The target is a PIN domain-containing protein from Bacteroidota.

Target sequence: MGLTAGLLDKTVFLDTAPLIYFIEGHSIYQDPLFELFKANDEGKLRFATSTLTLLEVLVQPMRLNRSDLVDKYEQILTSSPHLDIYDIDFRIARRAAQLRAKYNLKTPDALQIATCVERKSDVFLTNDVDLKKVTEVAVLTLKEIIDKGPL

Starting nanobody binder, numbered sequentially rather than by an antibody scheme: QVQLVESGGGLVQTGGSLRLSCAASGRTFFLFAMGWFRQAPGKEREFVSSIRLDDGSTFYANSVKGRFTISRDNAKNTVYLQMNSLKAEDTAVYYCAAAPSLRRDYSSESSYFYWGQGTQVTVSS

Predicted structure:
Amino acid sequence: MGLTAGLLDKTVFLDTAPLIYFIEGHSIYQDPLFELFKANDEGKLRFATSTLTLLEVLVQPMRLNRSDLVDKYEQILTSSPHLDIYDIDFRIARRAAQLRAKYNLKTPDALQIATCVERKSDVFLTNDVDLKKVTEVAVLTLKEIIDKGPL
Amino acid sequence: QVQLVESGGGLVQTGGSLRLSCAASGRTFFLFAMGWFRQAPGKEREFVSSIRLDDGSTFYANSVKGRFTISRDNAKNTVYLQMNSLKAEDTAVYYCAAAPSLRRDYSSESSYFYWGQGTQVTVSS
Repeated sequence: MGLTAGLLDKTVFLDTAPLIYFIEGHSIYQDPLFELFKANDEGKLRFATSTLTLLEVLVQPMRLNRSDLVDKYEQILTSSPHLDIYDIDFRIARRAAQLRAKYNLKTPDALQIATCVERKSDVFLTNDVDLKKVTEVAVLTLKEIIDKGPL
Repeated sequence: QVQLVESGGGLVQTGGSLRLSCAASGRTFFLFAMGWFRQAPGKEREFVSSIRLDDGSTFYANSVKGRFTISRDNAKNTVYLQMNSLKAEDTAVYYCAAAPSLRRDYSSESSYFYWGQGTQVTVSS
């Protein structure tokens, strides 16, 4: 179980980059993400994300007229049995404002973290090391997955 | 969850042909590729062939190029391996595998989440 042992039975909130890097193959992160996504597929941990992730993953496939990738991303986000996708509502927007005020976050980052916090995910998984400054939830970076393994 | 079931294995003479099938069932909508691997007695499992489900692109191990052809029927969620001009060294258990992500190289086992139980191919002289 190595990499995923610290995340068993937890909910991992996916920022956009981890999802893209798994689906489209990343030269550095693909193997540790393979382990994580396989554990999720087997039901050993859950994923969560927001509809901002949906927006962000569809842009490039739509630009390239890759309707096959558009359909796959939508189905992964809406139909995966161990992944929950959340709308960004009034409460999440208000929380994002608090996080922006406290940490000077960019709006997309604040929305993702606010969704993670309001929906009570255990871990926020991201490629952005600057987000480690946020303390309202455990932030795990892709670099940490390579260097140390999760928790 | 995706389940893979291989069929079409059996005993065949050198120079003969077999057609393997692999049917995928379950949540197949996010599969990007399927492939075939084989394991001979006492050897490590090795790549045979792969096909991308979106554009039909194929790749073959050098040892099978020109003799084996991989194909797909997306409506049935099934891939096929047509094996012609079979040789004794083709004797192995053949495994179907399925990948949930785009990769530049599907020859590695690390690209695949799902594996079938395998089907035996025996080539006799």

Every structure and binding outcome here is a prediction from a computer model, not a measurement.

## Step 1: L102V

Q: Binder L102, in CDR3, shares a backbone hydrogen bond with target I23 and rests against E24. How is L102V expected to bind relative to the starting design, our current lead?

A: Binding is likely impaired. Valine keeps those contacts, and both it and binder S101 gain hydrogen bonds to target Q30. The contacts don't explain the loss, though the shorter, branched side chain may fit less well.

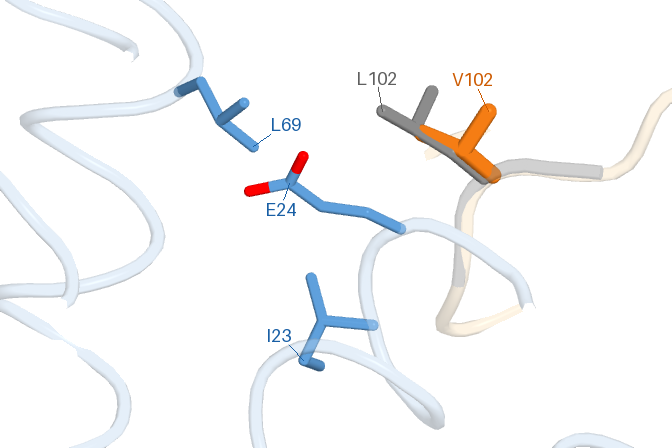
L102V near target I23, E24 and L69, with the old side chain gray, the new one orange and target residues blue. Only one of the repeated predictions is pictured each time, with dashes for its possible hydrogen bonds; some don't hold up in repeat predictions, and the text doesn't count them.

## Step 2: D105Y and S111D

Q: In CDR3, binder D105 makes no lasting target contact, and S111 only grazes target F34. What's the likely effect of D105Y with S111D?

A: Likely a loss in binding. Neither new residue adds a contact, and binder P100 leaves target F22. The pair may disturb the loop indirectly.

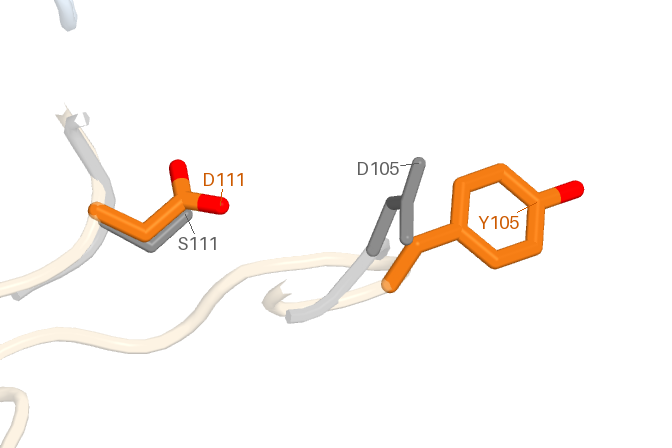
S111D and D105Y, with no target residue close enough to draw.

## Step 3: L102R and D105Y

Q: Binder L102 meets target I23 and E24, while D105 stays clear. After L102R and D105Y, is the binder predicted to attach better?

A: No, it is predicted to attach less well. R102 keeps the old contacts and new hydrogen bonds form to target Q30 and K72, but its positive charge sits near target R66. Binder P100 again leaves target F22. Repulsion may contribute, although we cannot separate it from D105Y.

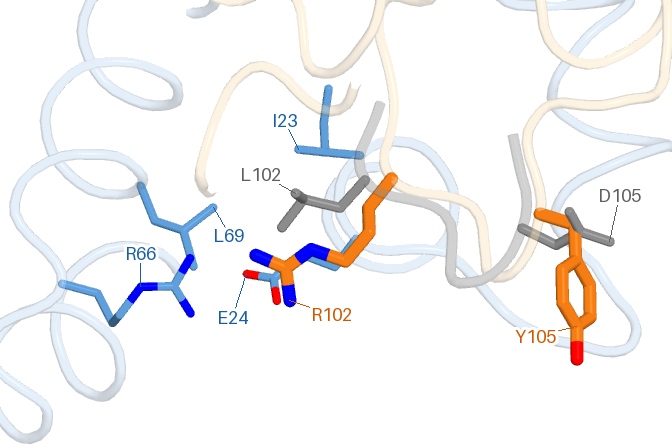
L102R and D105Y, with target I23, E24, R66 and L69.

## Step 4: R27Q and F32E

Q: In CDR1, binder R27 lies against target S80 and P81, and F32 against target I23 and K72. Is predicted binding preserved with R27Q and F32E?

A: No, it's greatly reduced, and the model cannot place the binder reliably. Putting a carboxylate beside nonpolar I23 could be costly, but so could losing the arginine.

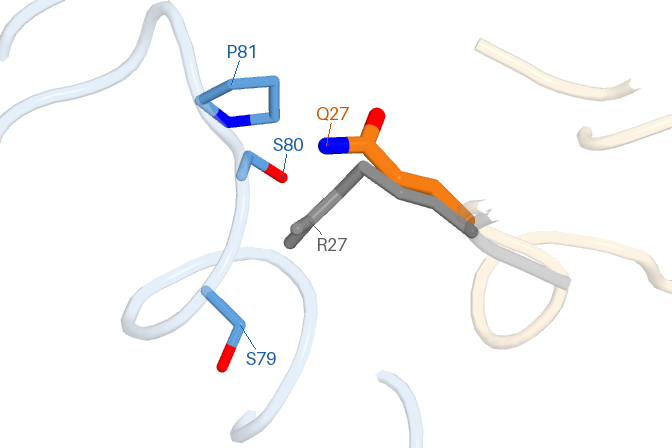
R27Q near target S79, S80 and P81, with the variant laid onto the earlier pose.

## Step 5: F113L

Q: Binder F113, in CDR3, nestles among target F22, F34, F37 and K38. How should we expect F113L to compare with the current lead?

A: Binding is likely much impaired. Leucine still reaches target F34 and K38 but loses F22 and F37. New contacts from binder Q1 and S101 do not compensate. This aromatic cluster seems to need a broad, flat ring, and being hydrophobic is not enough.

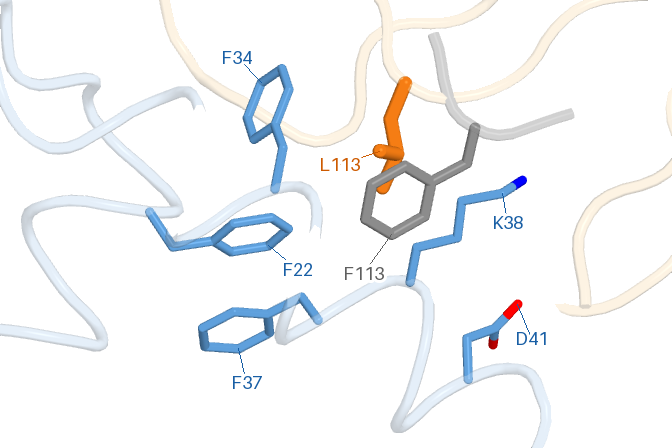
F113L among target F22, F34, F37, K38 and D41.

## Step 6: F32W and Y112R

Q: Binder F32 touches target I23 and K72, while Y112 in CDR3 just brushes target F34. What's the likely effect of F32W with Y112R?

A: Likely a large loss in binding. The binder takes a different pose, with W32 against target F22, I23 and F34, and R112 in a salt bridge with target E35. These attractive contacts apparently cannot make up for the original arrangement. Either replacement could have caused the move.

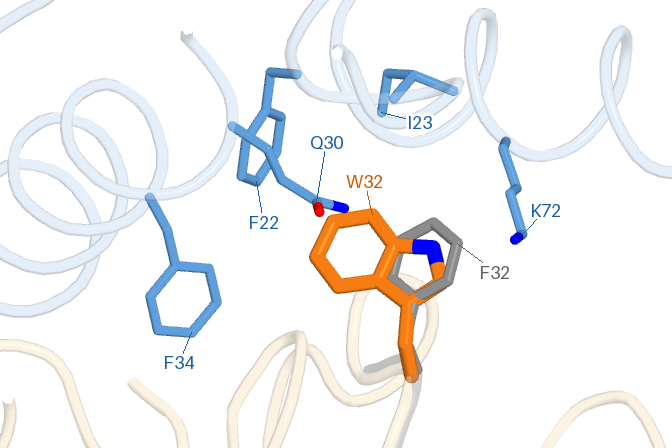
F32W with target F22, I23, Q30, F34 and K72, the old binder laid onto the new pose.

## Step 7: R103L and F113A

Q: Binder R103, in CDR3, hydrogen-bonds to target Q30, and F113 fills the target's aromatic cluster. Does the model have the binder attaching better after R103L and F113A?

A: No, it is predicted to attach far less well, with no dependable pose. Leucine's side chain cannot hydrogen-bond, and alanine would leave the cluster largely empty. Step 5 makes the missing ring a strong suspect.

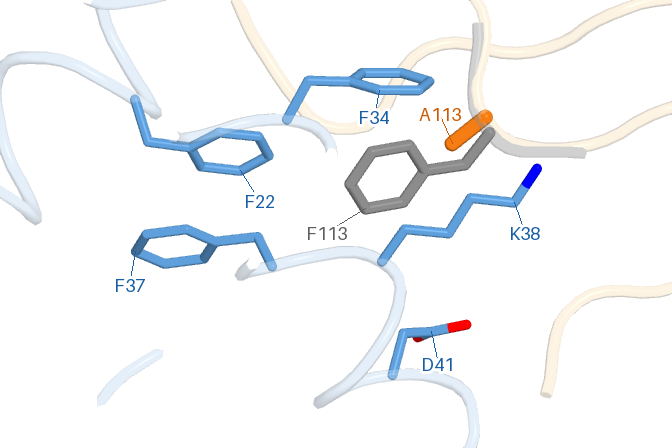
F113A near target F22, F34, F37, K38 and D41, with the variant laid onto the earlier pose.

## Step 8: R103A and F113L

Q: Take again binder R103, at target Q30, and F113, among the target's phenylalanines. Is predicted binding preserved with R103A and F113L?

A: No, it's sharply reduced, and the binder's position becomes uncertain. F113L alone was already predicted to be very costly, so this says little about how much R103 matters.

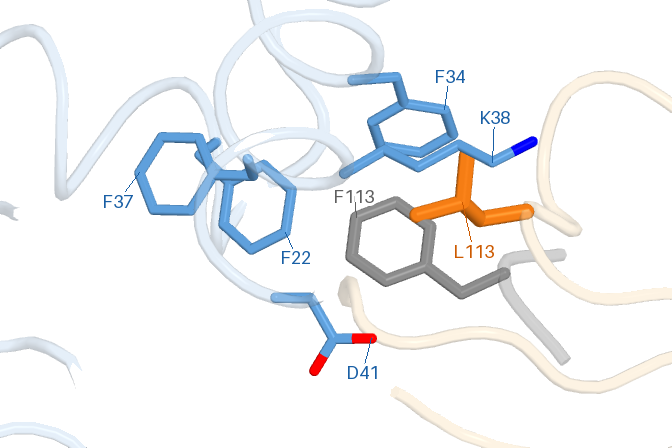
F113L with target F22, F34, F37, K38 and D41.

## Step 9: F29W and L31I

Q: In CDR1, binder F29 lies along target Q75 and S79, and both it and L31 hydrogen-bond through their backbones to target K72. What binding outcome do we expect from F29W with L31I?

A: Binding is likely improved, and this variant becomes the current lead. The bonds to K72 remain, and W29 extends its reach to target I76 and S80. Binder F30 now touches target F22, and binder F32 touches target I76. The larger ring plausibly covers more of this helix, though L31I may share the credit.

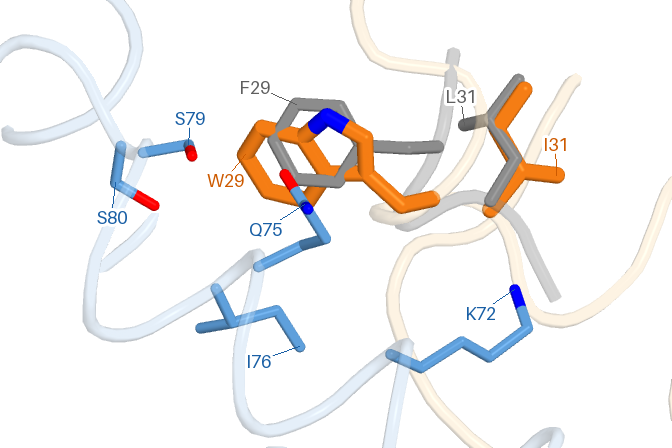
F29W and L31I, with target K72, Q75, I76, S79 and S80.

## Step 10: S110A and Y112N

Q: Binder S110 and Y112, in CDR3, both only skim target F34. What's the likely effect of S110A with Y112N?

A: Likely a large loss in binding, with no trustworthy pose. Such faint contacts don't explain it. One or both residues may help shape the loop that presents binder F113.

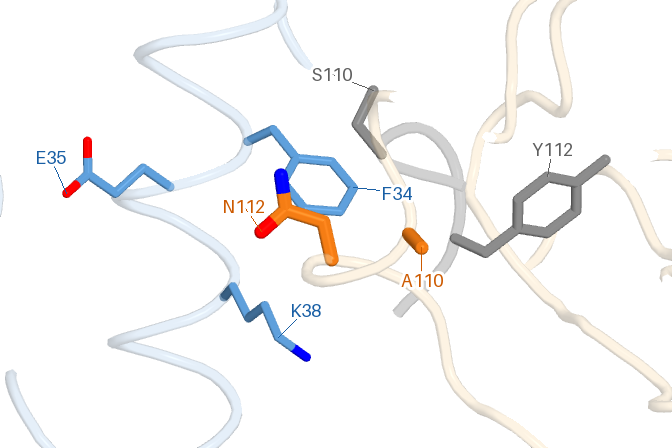
Y112N and S110A near target F34, E35 and K38, with the variant laid onto the earlier pose.

## Step 11: L102S and F113D

Q: In the current lead, binder L102 has backbone bonds to target I23 and G25 and touches E24. Binder F113 meets target F22, F34, F37, K38 and D41. Is the binder expected to attach better after L102S and F113D?

A: No, it is expected to attach much less well. The pose shifts: S102 bonds to target Q30 instead, D113 hardly reaches target F34, and CDR1 gives up contacts with target K72 and I76 while moving toward F34, F37 and D41. A small, charged aspartate probably suits the aromatic cluster poorly, though serine may add to the cost.

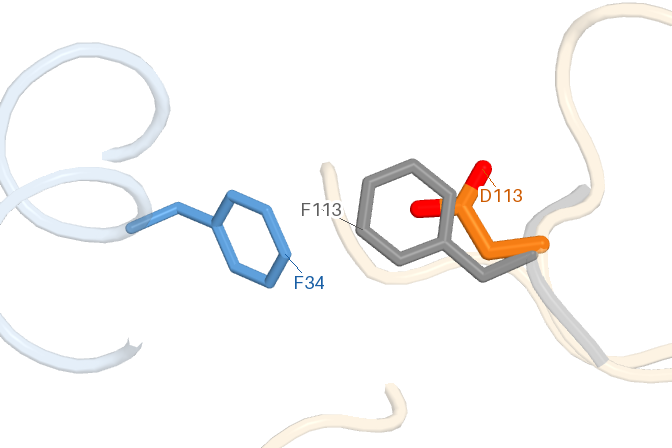
F113D with target F34, the old binder laid onto the new pose.

## Step 12: S101W and Y112L

Q: Binder S101, in CDR3, sits against target I23, and Y112 is at the fringe of target F34. Is predicted binding preserved with S101W and Y112L?

A: No, it's greatly reduced, and no convincing pose emerges. Tryptophan may be too bulky for the serine's place. However, every variant lacking Y112 has fared badly, always alongside another replacement, so the cause stays open.

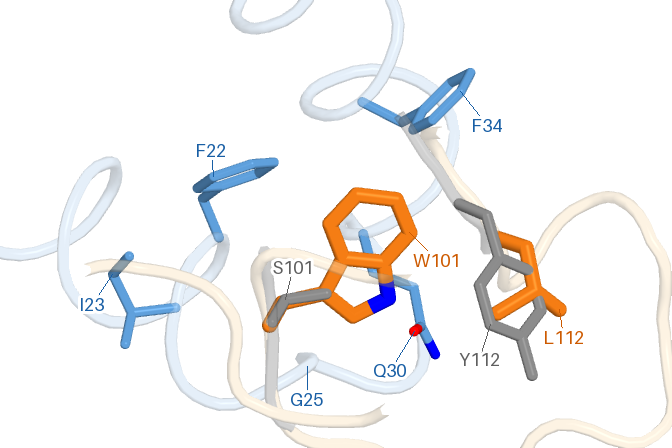
S101W and Y112L, with target F22, I23, G25, Q30 and F34.

## Step 13: F113R

Q: Binder F113 contacts the target's aromatic cluster and D41, and its backbone bonds to target K38. What binding outcome do we expect from F113R?

A: Binding is likely severely impaired, and the model finds no reliable placement. Arginine is large and could in principle pair with D41, but a flexible, charged chain seems a poor substitute for a nonpolar ring, especially beside positive K38.

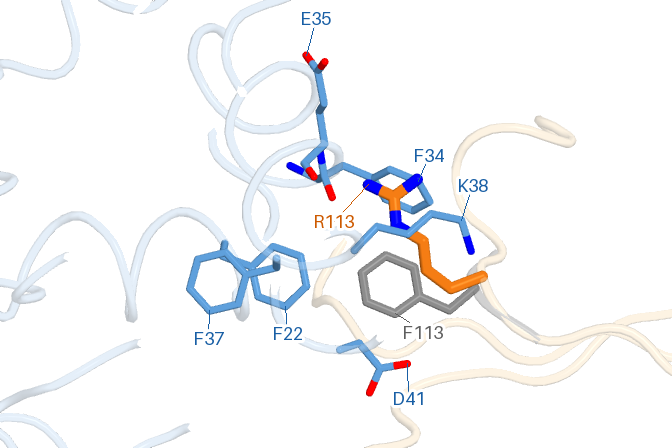
F113R near target F22, F34, E35, F37, K38 and D41, with the variant laid onto the earlier pose.

## Step 14: F32M

Q: Binder F32 now touches target I23, K72 and I76. What's the likely effect of F32M?

A: Likely a gain in binding, so F32M joins F29W and L31I in the current lead. Methionine itself touches only target K72. Binder S101 and L102 gain hydrogen bonds to target Q30, and the backbone bond to K72 passes from binder I31 to F30, while contacts from F30 to target F22 and L102 to target G25 go. A slimmer, flexible, nonpolar chain may let both loops settle better, though the contacts alone don't establish why.

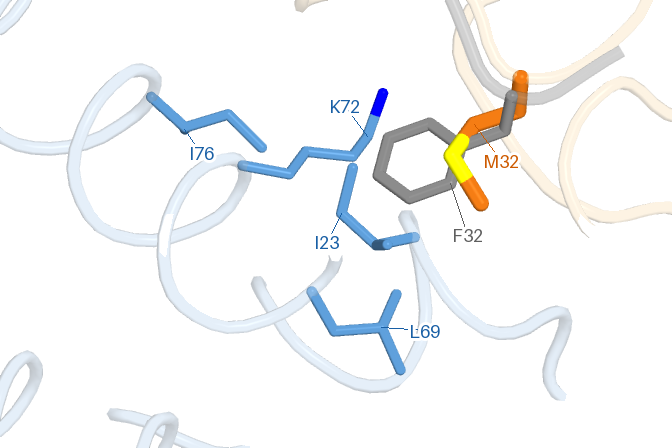
F32M with target I23, L69, K72 and I76.

## Step 15: Y114N

Q: Binder Y114, in CDR3, leans on target D41 and hydrogen-bonds to it. After Y114N, is the binder predicted to attach better?

A: No, it is predicted to attach far less well. N114 keeps no lasting contact with the target. Asparagine can donate a hydrogen bond, but it probably lacks the reach and surface of tyrosine.

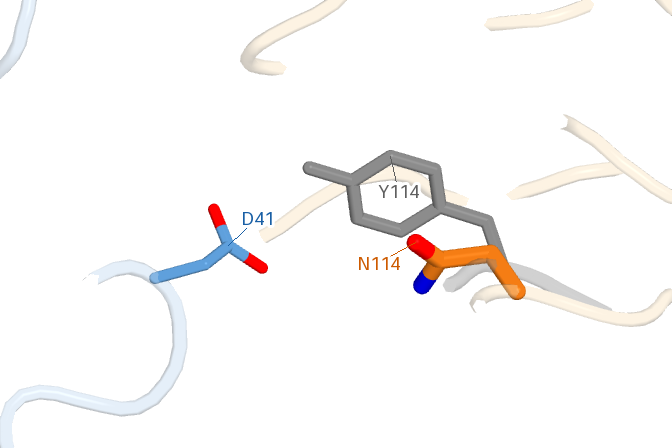
Y114N with target D41.

## Step 16: L102S

Q: Binder L102 now has backbone bonds to target I23 and Q30 and rests against E24. Is predicted binding preserved with L102S alone?

A: No, it's reduced. Serine keeps I23 and E24, and binder R103 picks up target F34, but the bonds from binder positions 101 and 102 to Q30 disappear. Valine and arginine held such bonds and their variants also fell behind, so leucine's particular size and nonpolar shape may be what matters.

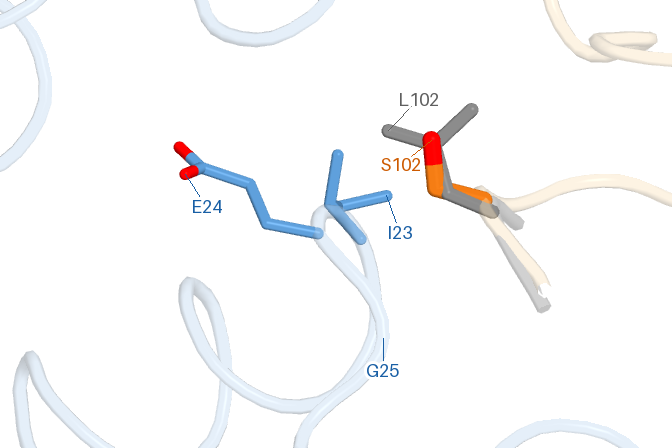
L102S with target I23, E24 and G25.

## Step 17: F113G

Q: Binder F113 still sits among target F22, F34, F37, K38 and D41. How is F113G expected to compare with the current lead?

A: Binding is likely much impaired, with no credible pose. Glycine offers the cluster no side chain and may also loosen the loop.

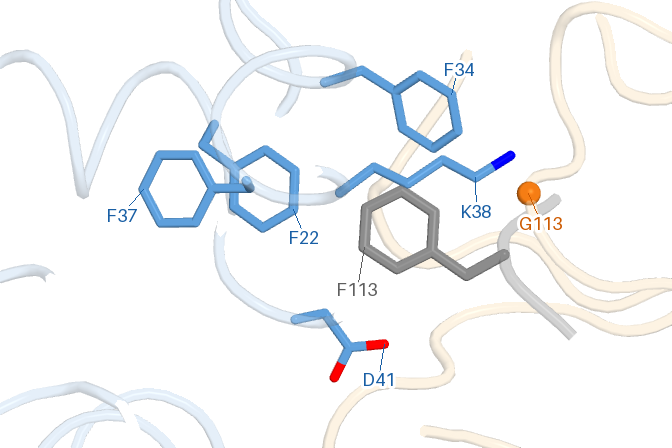
F113G with target F22, F34, F37, K38 and D41.

## Step 18: S110F

Q: Binder S110 makes only glancing contact with target F34. What's the likely effect of S110F?

A: Likely a loss in binding. The new ring engages F34 no more than serine did, although binder R103 gains a hydrogen bond to target Q30. The contacts don't account for the loss; the extra bulk may strain the loop.

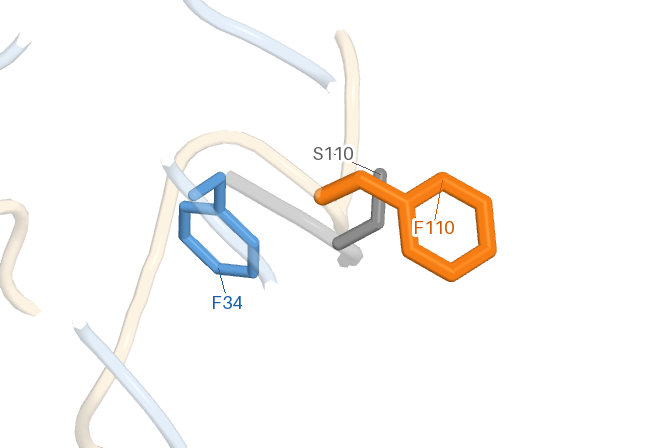
S110F with target F34.

## What this target wants

The best design overall comes from step 14. It carries F29W, L31I and F32M, has a confidently modelled interface, and is predicted to bind better than the start.

Final sequence: QVQLVESGGGLVQTGGSLRLSCAASGRTWFIMAMGWFRQAPGKEREFVSSIRLDDGSTFYANSVKGRFTISRDNAKNTVYLQMNSLKAEDTAVYYCAAAPSLRRDYSSESSYFYWGQGTQVTVSS

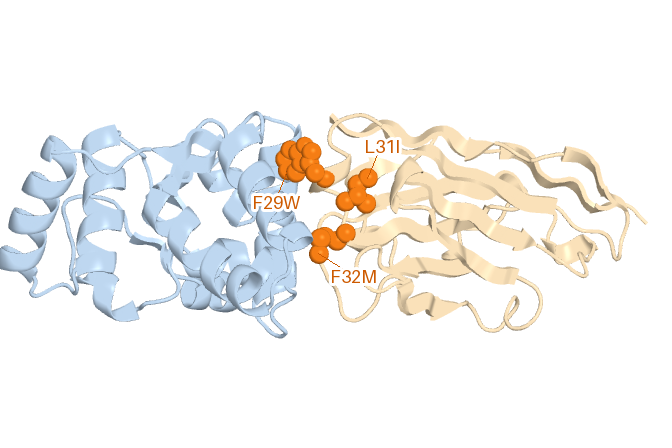
The whole final complex, target pale blue and binder pale orange, with side chains that differ from the start as orange spheres.

The predictions favor phenylalanine at binder 113, set among target F22, F34, F37 and K38, with tyrosine at 114 reaching target D41. Earlier in CDR3, they favor keeping P100 and a small S101 against target F22, and leucine at 102, whose backbone bonds to target I23 and Q30. In the final model, binder R103 and R27 form salt bridges with target D31 and D41 respectively, though neither arginine was replaced alone.

In CDR1, the predictions favor tryptophan at 29 along target Q75, I76 and S79, tested only together with isoleucine at 31. Binder F30 holds target K72 and I76, and flexible methionine is preferred to phenylalanine at 32.

They argue against smaller or charged residues at binder 113, shortening Y114, and valine or serine at 102. Positive charge near target R66 deserves caution, as do replacements at binder 110 to 112, where the residues hardly touch the target yet every variant tried is predicted to bind less well.